Biochemist: Which part of the target does this binder cover?

Structural biologist: The target is FlgN, a bacterial flagellar protein known as an export chaperone. The binder, a small helical protein, covers two neighboring areas. One is a helical face mixing greasy side chains with a few charged ones. The other is a helix and loop rich in arginine, with some hydrophobic and aromatic side chains. Every structure here is computed and so is every effect on binding, so read each as a prediction, not a measurement.

Biochemist: Here are the two sequences we start from.
Target, FlgN: MITTKKTAQDILQEELLKERIAVLTRASERLTQALDTLKGIEAGIDEDMALLKAQGESPEFFGPEYRHRAKLISGVNEKIDQFNTAREYAEVRMYYLIVTREALGLRRHQRIEEFYRIPPRKQRLVER
Starting binder: QISIFEIAVKQGMTPEQLEFVFDDAPDDELIERAVDLYLKKSKDEADKKKLIKVRERVLKRRAQ

Predicted structure:
Amino acid sequence: MITTKKTAQDILQEELLKERIAVLTRASERLTQALDTLKGIEAGIDEDMALLKAQGESPEFFGPEYRHRAKLISGVNEKIDQFNTAREYAEVRMYYLIVTREALGLRRHQRIEEFYRIPPRKQRLVER
Amino acid sequence: QISIFEIAVKQGMTPEQLEFVFDDAPDDELIERAVDLYLKKSKDEADKKKLIKVRERVLKRRAQ
């Protein structure tokens, strides 16, 4: 029996699937990058929070020490705002990943959502 | 005829990425064909070991 050669339609179909797989791979990479950004910002917040905790063990509340602490709190709150903005972007990238998967007929997203878990929003500090 | 799972291997998906694709395979044979292609193609022994573990995890989940 002579084997059937690929048609022009078969070649085109395979190339379209390859392009869609490449889109899926890029979507996964973008979500990973978004989550790495969140981890970096969170690490910076955690470092600054440790400084505030160490400073808070001092009894001084007025004068230059107080002004310095207020600037540290303001800086942490700017990082918290950056974190929450980056979190919203990660949610958008998760949505695009899921849509891309569904375009390929991939329908089981629970493992994706568990693996690429997006942390909750952070609350700004109250200045004291 | 080449499956989307074999195409994913040819396009260079990592073992971790392949795990998220294999879960949706309609038939375990399609997973096996894609794994065999990966093992034939890859020169990276650490990635081969990762994919073997992926195969074991996926097939165990699907058997439940």
The first variant makes three changes: Ile2→Met in the opening loop, Asp24→Lys in helix 2 and Arg61→Leu in helix 4. What were the old residues doing?

Structural biologist: Binder Ile2 packs against target Glu14. Asp24 forms a salt bridge with target Arg101, hydrogen-bonds through its side chain to the backbone of target Arg107 and Arg108, and lies against Leu106 and Arg108. Arg61 rests on target Arg111, despite their like charges. With all three changed, predicted binding is much weaker, and the model finds no placement it trusts. Lysine at 24 would put positive charge among arginines, a likely problem, but the three changes can't be separated. The starting design remains the working design.

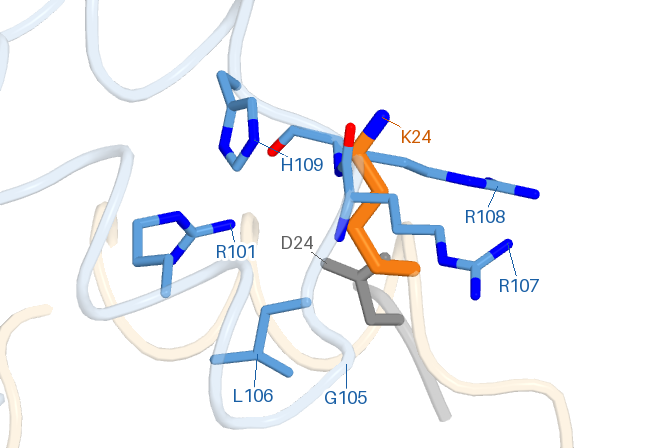
Asp24→Lys, laid onto the earlier design's pose, with the old side chain gray, the new one orange, and target residues including Arg101, Leu106, Arg107 and Arg108 blue. These views use one predicted model apiece and draw its polar contacts as dashes; some don't hold up in repeat predictions, and the text doesn't count them.

Biochemist: Next is a single change in helix 1, Gln11→Lys. What does Gln11 touch?

Structural biologist: It packs on target Lys18 and Ile21. The variant is much less likely to bind, by the model, and its pose is not reliable. Since this change stands alone, the drop belongs to it. Repulsion between the new lysine and target Lys18 is a plausible cause. The working design is unchanged.

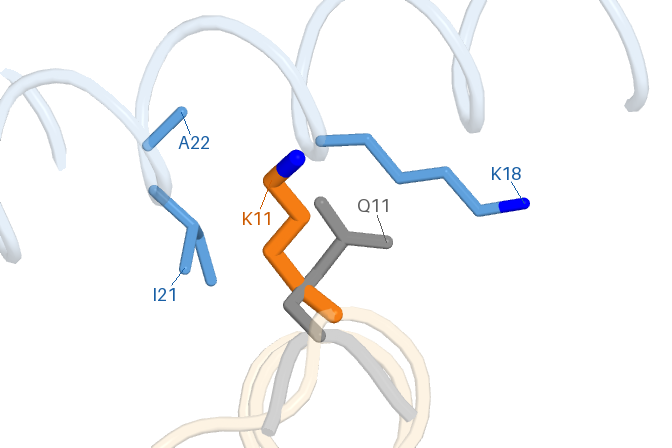
Gln11→Lys beside target Lys18, Ile21 and Ala22.

Biochemist: Now Phe20→Leu, in helix 2. That swaps an aromatic ring for a smaller aliphatic side chain.

Structural biologist: Phe20 packs on target Arg111, Ile112 and Phe115, while its backbone hydrogen-bonds to target Arg101. The variant is expected to be a stronger binder, so Leu20 joins the working design. Leucine keeps all of those contacts, so the contact list doesn't explain the gain. Perhaps the smaller side chain simply fits more comfortably.

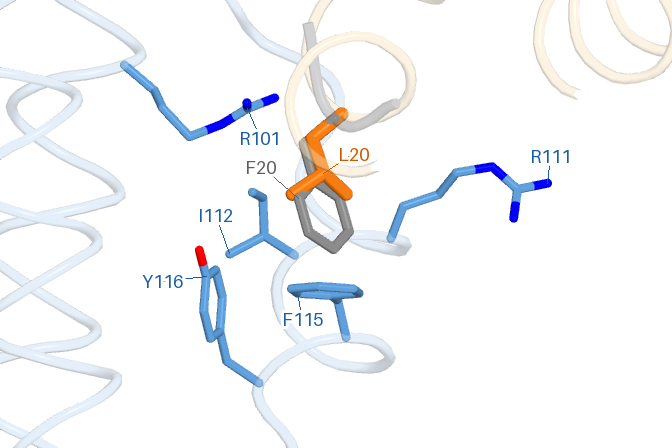
Phe20→Leu with target Arg101, Arg111, Ile112, Phe115 and Tyr116.

Biochemist: Building on Leu20, the next variant combines Ile4→Met and Ile7→Asn in helix 1 with Glu16→Val in helix 2.

Structural biologist: In the working design, binder Ile4 packs on target Leu17. Ile7 reaches Glu14, Leu17, Lys18 and Ile21, and Glu16 lies against target Phe115. The predicted effect is strongly negative, and no dependable pose emerges. Polar asparagine in place of Ile7 probably suits that largely greasy spot poorly, though any of the three could be at fault. Nothing is carried forward.

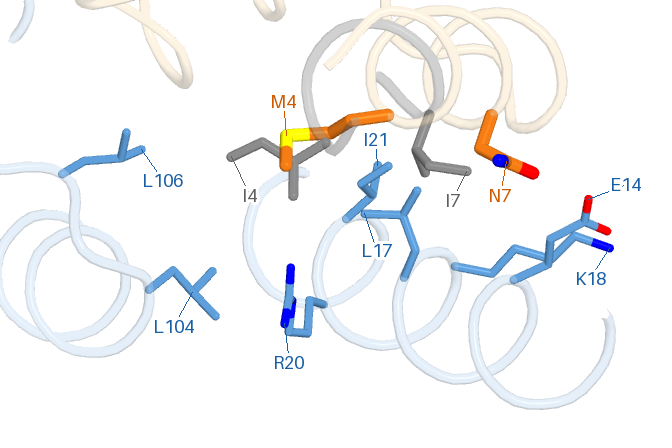
Ile4→Met and Ile7→Asn near target Glu14, Leu17, Lys18, Ile21 and Leu104.

Biochemist: What about Ile7→Val, Gln11→Asn and Arg61→Glu together? The last one reverses a charge.

Structural biologist: Ile7 has the four contacts I just described. Gln11 packs on target Lys18 and Ile21, and its side chain hydrogen-bonds to the backbone of Lys18. Arg61 sits against target Arg111. Predicted binding is about the same, so the working design stands. Val7 keeps Leu17 and Lys18, Asn11 keeps only Ile21, and Glu61 gains a salt bridge with Arg111. Gains and losses may offset one another.

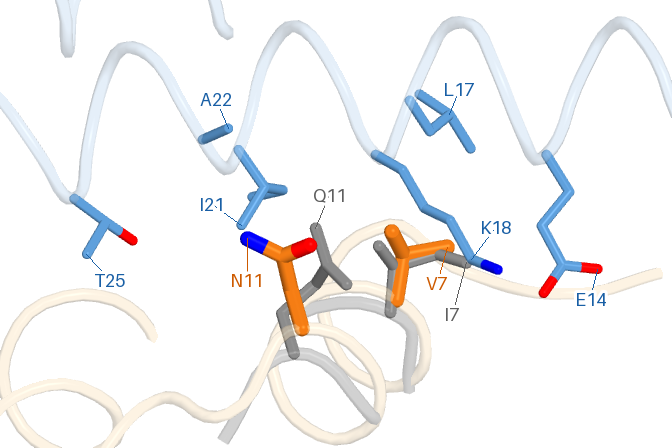
Ile7→Val and Gln11→Asn with target Glu14, Leu17, Lys18, Ile21 and others.

Biochemist: Ala8→Arg is next, alone in helix 1.

Structural biologist: Ala8 only grazes target Ile21. With arginine there, the modelled interaction gets much weaker and the pose can't be relied on. A long, charged side chain probably has no good place beside a greasy isoleucine. Alanine stays.

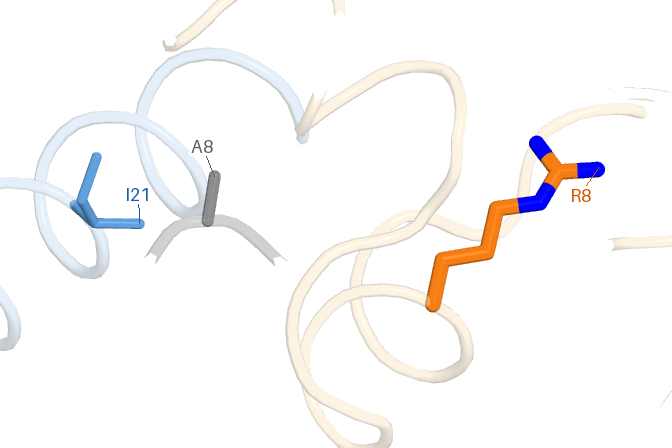
Ala8→Arg, laid onto the earlier design's pose, near target Ile21.

Biochemist: Then three aromatic replacements at once: Ile4→Trp, Leu20→Tyr and Val21→Trp.

Structural biologist: Ile4 touches target Leu17. Leu20 covers Arg111, Ile112 and Phe115, with its backbone bonded to Arg101, and Val21 packs on target Leu106. The variant is expected to be a much weaker binder, without a convincing pose. Three larger side chains may crowd the contact surface, but the test can't say which matters most. The working design is kept.

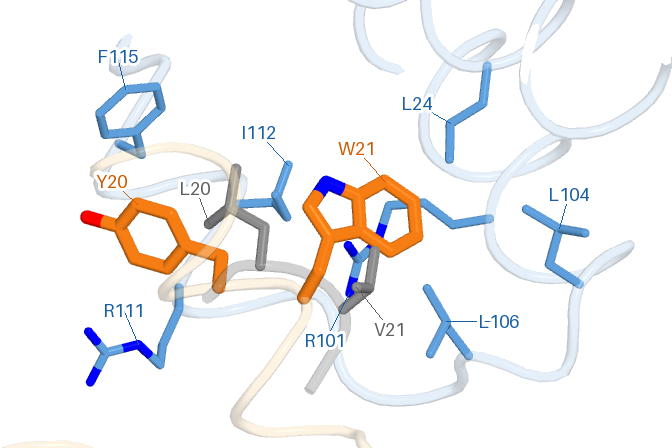
Leu20→Tyr and Val21→Trp near target Leu106, Arg111, Ile112, Phe115 and others.

Biochemist: Another trio: Ile4→Met, Ala8→Leu and Arg61→Asp.

Structural biologist: The old residues touch target Leu17, Ile21 (lightly) and Arg111, in that order. By the model, this variant is much less likely to bind, so it isn't adopted. Yet Met4 meets target Ile21 and Leu106, Leu8 packs on Ile21, and Asp61 forms a salt bridge with Arg111. Elsewhere, binder Lys10 loses its salt bridge with target Glu14, which may contribute. New contacts alone evidently don't guarantee a better prediction.

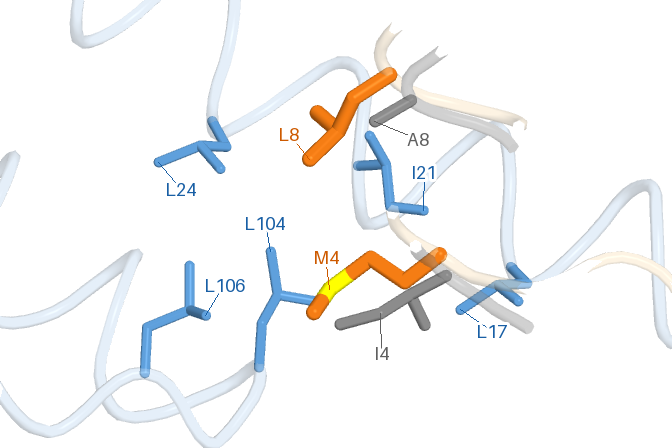
Ile4→Met and Ala8→Leu with target Leu17, Ile21, Leu24, Leu104 and Leu106.

Biochemist: Gln11→Lys returns, now on the Leu20 background, with Gln1→Ala and Arg61→Lys.

Structural biologist: Gln1 has no steady target contact. Gln11 packs on target Lys18 and Ile21 and bonds to the Lys18 backbone, and Arg61 packs on Arg111. Predicted binding is weaker, and the working design doesn't change. Lys11 still packs on the same two residues but loses the hydrogen bond, while Lys61 stays near Arg111 without packing on it. Like charge beside Lys18 again offers a reasonable explanation, though the changes came together.

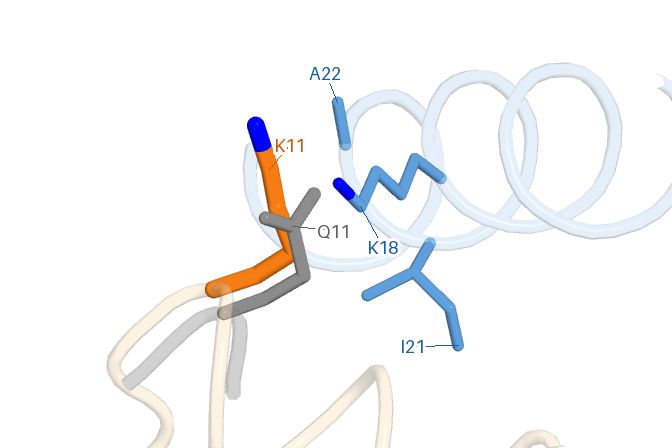
Gln11→Lys, on the Leu20 background, with target Lys18, Ile21 and Ala22.

Biochemist: Now Gln1→Leu, Glu16→Lys and Asp24→Tyr.

Structural biologist: Gln1 again has no steady partner, Glu16 packs on target Phe115, and Asp24 holds its salt bridge and hydrogen bonds in the arginine-rich loop region. The predicted effect is strongly negative, with no trustworthy pose, so all three are dropped. Two of the changes remove negative charge facing a basic surface, which may be the trouble, but the blame remains shared.

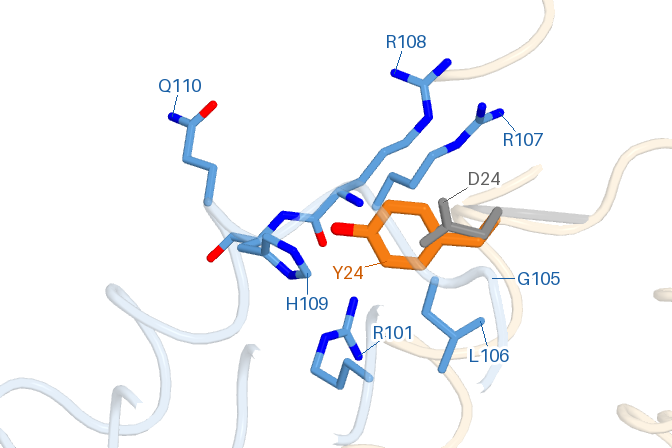
Asp24→Tyr from the three-change variant, laid onto the earlier design's pose, near target Arg101, Leu106, Arg107 and Arg108.

Biochemist: Gln11→Asn by itself should tell us more about that position.

Structural biologist: Gln11 has its packing on target Lys18 and Ile21 and its bond to the Lys18 backbone. The model sees essentially no difference in binding, and Gln11 is retained. Asn11 keeps the hydrogen bond and the Ile21 contact but no longer packs on Lys18. A shorter, neutral polar side chain seems tolerable here.

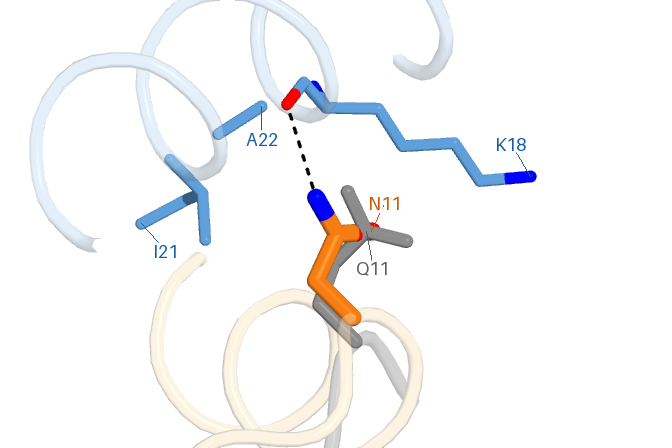
Gln11→Asn with target Lys18, Ile21 and Ala22.

Biochemist: And Asp24→Tyr by itself?

Structural biologist: Asp24 has the salt bridge to target Arg101, the side-chain bonds to the backbone of Arg107 and Arg108, and packing on Leu106 and Arg108. Predicted binding is much weaker, with no firm pose, and this time the loss is due to one change. Tyrosine is bulkier and lacks the negative charge that matches Arg101. Asp24 stays.

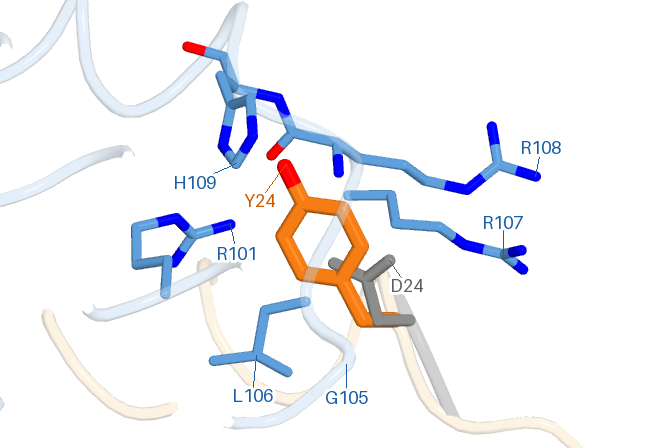
Asp24→Tyr as a single change, laid onto the earlier design's pose, near target Arg101, Leu106, Arg107 and Arg108.

Biochemist: Next, three changes along helix 1: Ile4→Leu, Ile7→Val and Gln11→Met.

Structural biologist: Ile4 packs on target Leu17; Ile7 on Glu14, Leu17, Lys18 and Ile21; Gln11 on Lys18 and Ile21, with its bond to the Lys18 backbone. This variant is more likely to bind, by the model, and all three changes enter the working design. Leu4 now packs on Ile21 and Leu104, Val7 keeps Leu17 and Lys18, and Met11 adds Ala22 to its predecessor's packing. More greasy contact probably helps, though the credit belongs to the set.

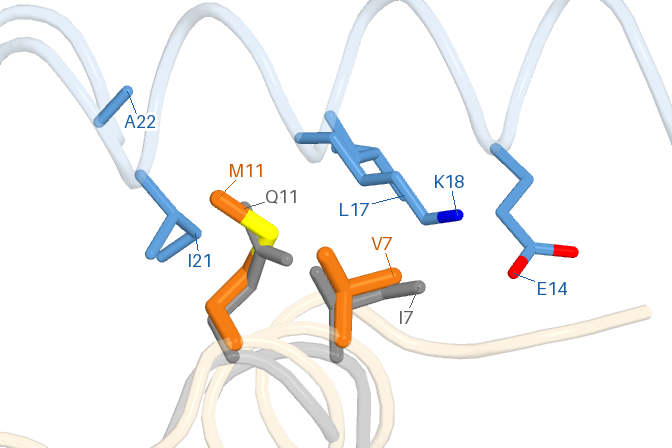
Ile7→Val and Gln11→Met with target Glu14, Leu17, Lys18, Ile21 and Ala22.

Biochemist: From that design, helix 2 gets Glu16→Met, Leu20→Ile and Asp23→Gly.

Structural biologist: Glu16 packs on target Phe115. Leu20 covers Arg111, Ile112, Phe115 and Tyr116, with its backbone bonded to Arg101. Asp23 forms a salt bridge with target Arg111, and its backbone bonds to Arg108. The modelled interaction gets much weaker, and the pose is unconvincing. Glycine removes the charge that pairs with Arg111, a likely handicap, but the other two changes may matter too. The working design holds.

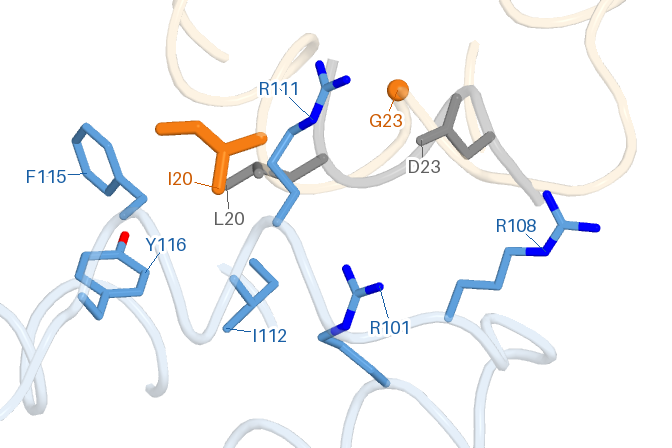
Leu20→Ile and Asp23→Gly with target Arg101, Arg108, Arg111, Ile112, Phe115 and Tyr116.

Biochemist: What happens with Leu4→Tyr, Met11→Pro and Asp24→Val?

Structural biologist: Leu4 touches target Ile21 and Leu104, Met11 touches Lys18, Ile21 and Ala22, and Asp24 has its charged and hydrogen-bonded contacts. The variant is expected to be a far weaker binder, and the model can't place it confidently. Proline tends to disrupt a helix and valine can't replace aspartate's charge, so there are at least two suspects. None of it is kept.

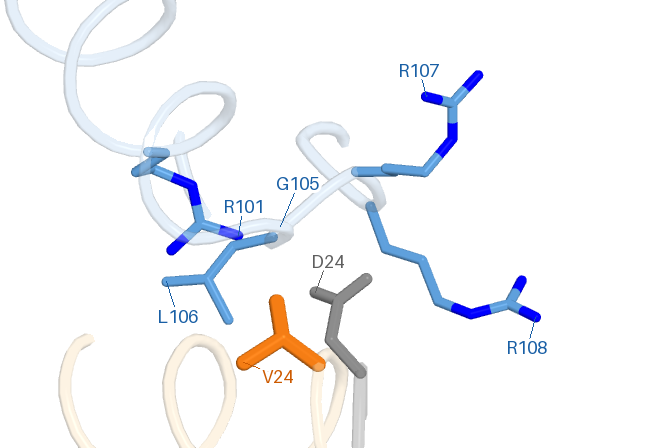
Asp24→Val, laid onto the earlier design's pose, near target Arg101, Gly105, Leu106, Arg107 and Arg108.

Biochemist: Asp24→Asn alone is a subtler test: similar size, no charge.

Structural biologist: The contacts at stake are the same: target Arg101, Leu106, Arg107 and Arg108. The predicted effect is strongly negative, and the pose is again unreliable. Because asparagine is so close to aspartate in size, the missing negative charge is the likeliest reason. Aspartate remains.

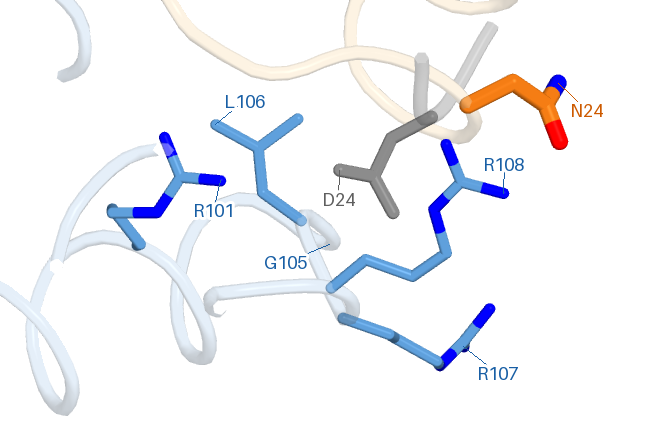
Asp24→Asn with target Arg101, Gly105, Leu106, Arg107 and Arg108.

Biochemist: Last, Glu16→Phe, placing an aromatic ring near target Phe115.

Structural biologist: Glu16 already packs on that phenylalanine. Even so, the variant is much less likely to bind, by the model, and has no settled pose. The recorded contacts don't explain why. The working design is unchanged.

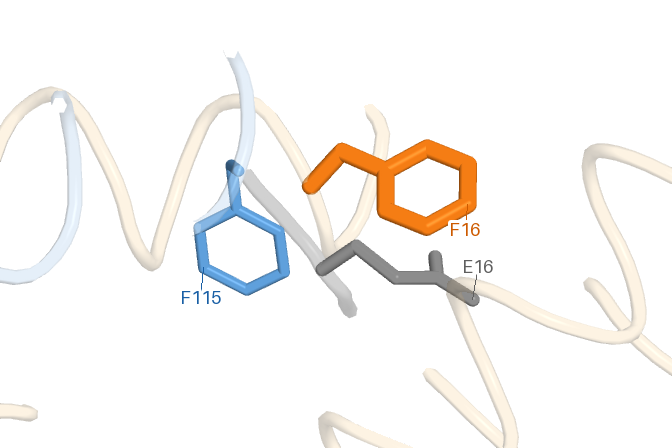
Glu16→Phe with target Phe115.

Biochemist: So which design finishes best?

Structural biologist: The one carrying Ile4→Leu, Ile7→Val, Gln11→Met and Phe20→Leu. Its predicted binding is much stronger than the starting design's, with a confident modelled interface.
Final binder: QISLFEVAVKMGMTPEQLELVFDDAPDDELIERAVDLYLKKSKDEADKKKLIKVRERVLKRRAQ

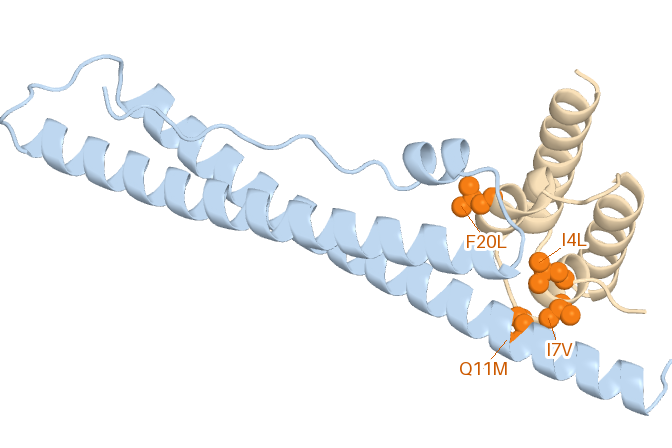
The whole final complex, with the target pale blue, the binder pale orange, and the side chains that differ from the start as orange spheres.

Biochemist: What, then, does this target want from a binder?

Structural biologist: Above all, the predictions favor aspartate at binder position 24, facing target Arg101 and the loop at 106 to 108. Tyrosine and asparagine each fail there alone, and lysine and valine fail in mixed variants. Asp23 and Lys10 also pair with opposite charges, on target Arg111 and Glu14, but Asp23 was changed only within a group and Lys10 never.

Along helix 1, the predictions favor medium-sized greasy side chains facing target Leu17, Ile21 and Leu104: leucine at 4, valine at 7 and methionine at 11, supported as a set. Position 11 tolerates asparagine, but lysine beside target Lys18 is best avoided. Position 8 should stay small: arginine alone is predicted to do great harm, and leucine appears only in a poor combination.

In helix 2, leucine at 20 is favored over phenylalanine against target Ile112 and Phe115; tyrosine and isoleucine there were tried only in groups that fared badly. Keep glutamate at 16, since phenylalanine alone is predicted to be much worse, for reasons the contacts leave open. Position 61 remains unresolved: acids there gain a salt bridge with target Arg111, yet no variant containing one is predicted to improve.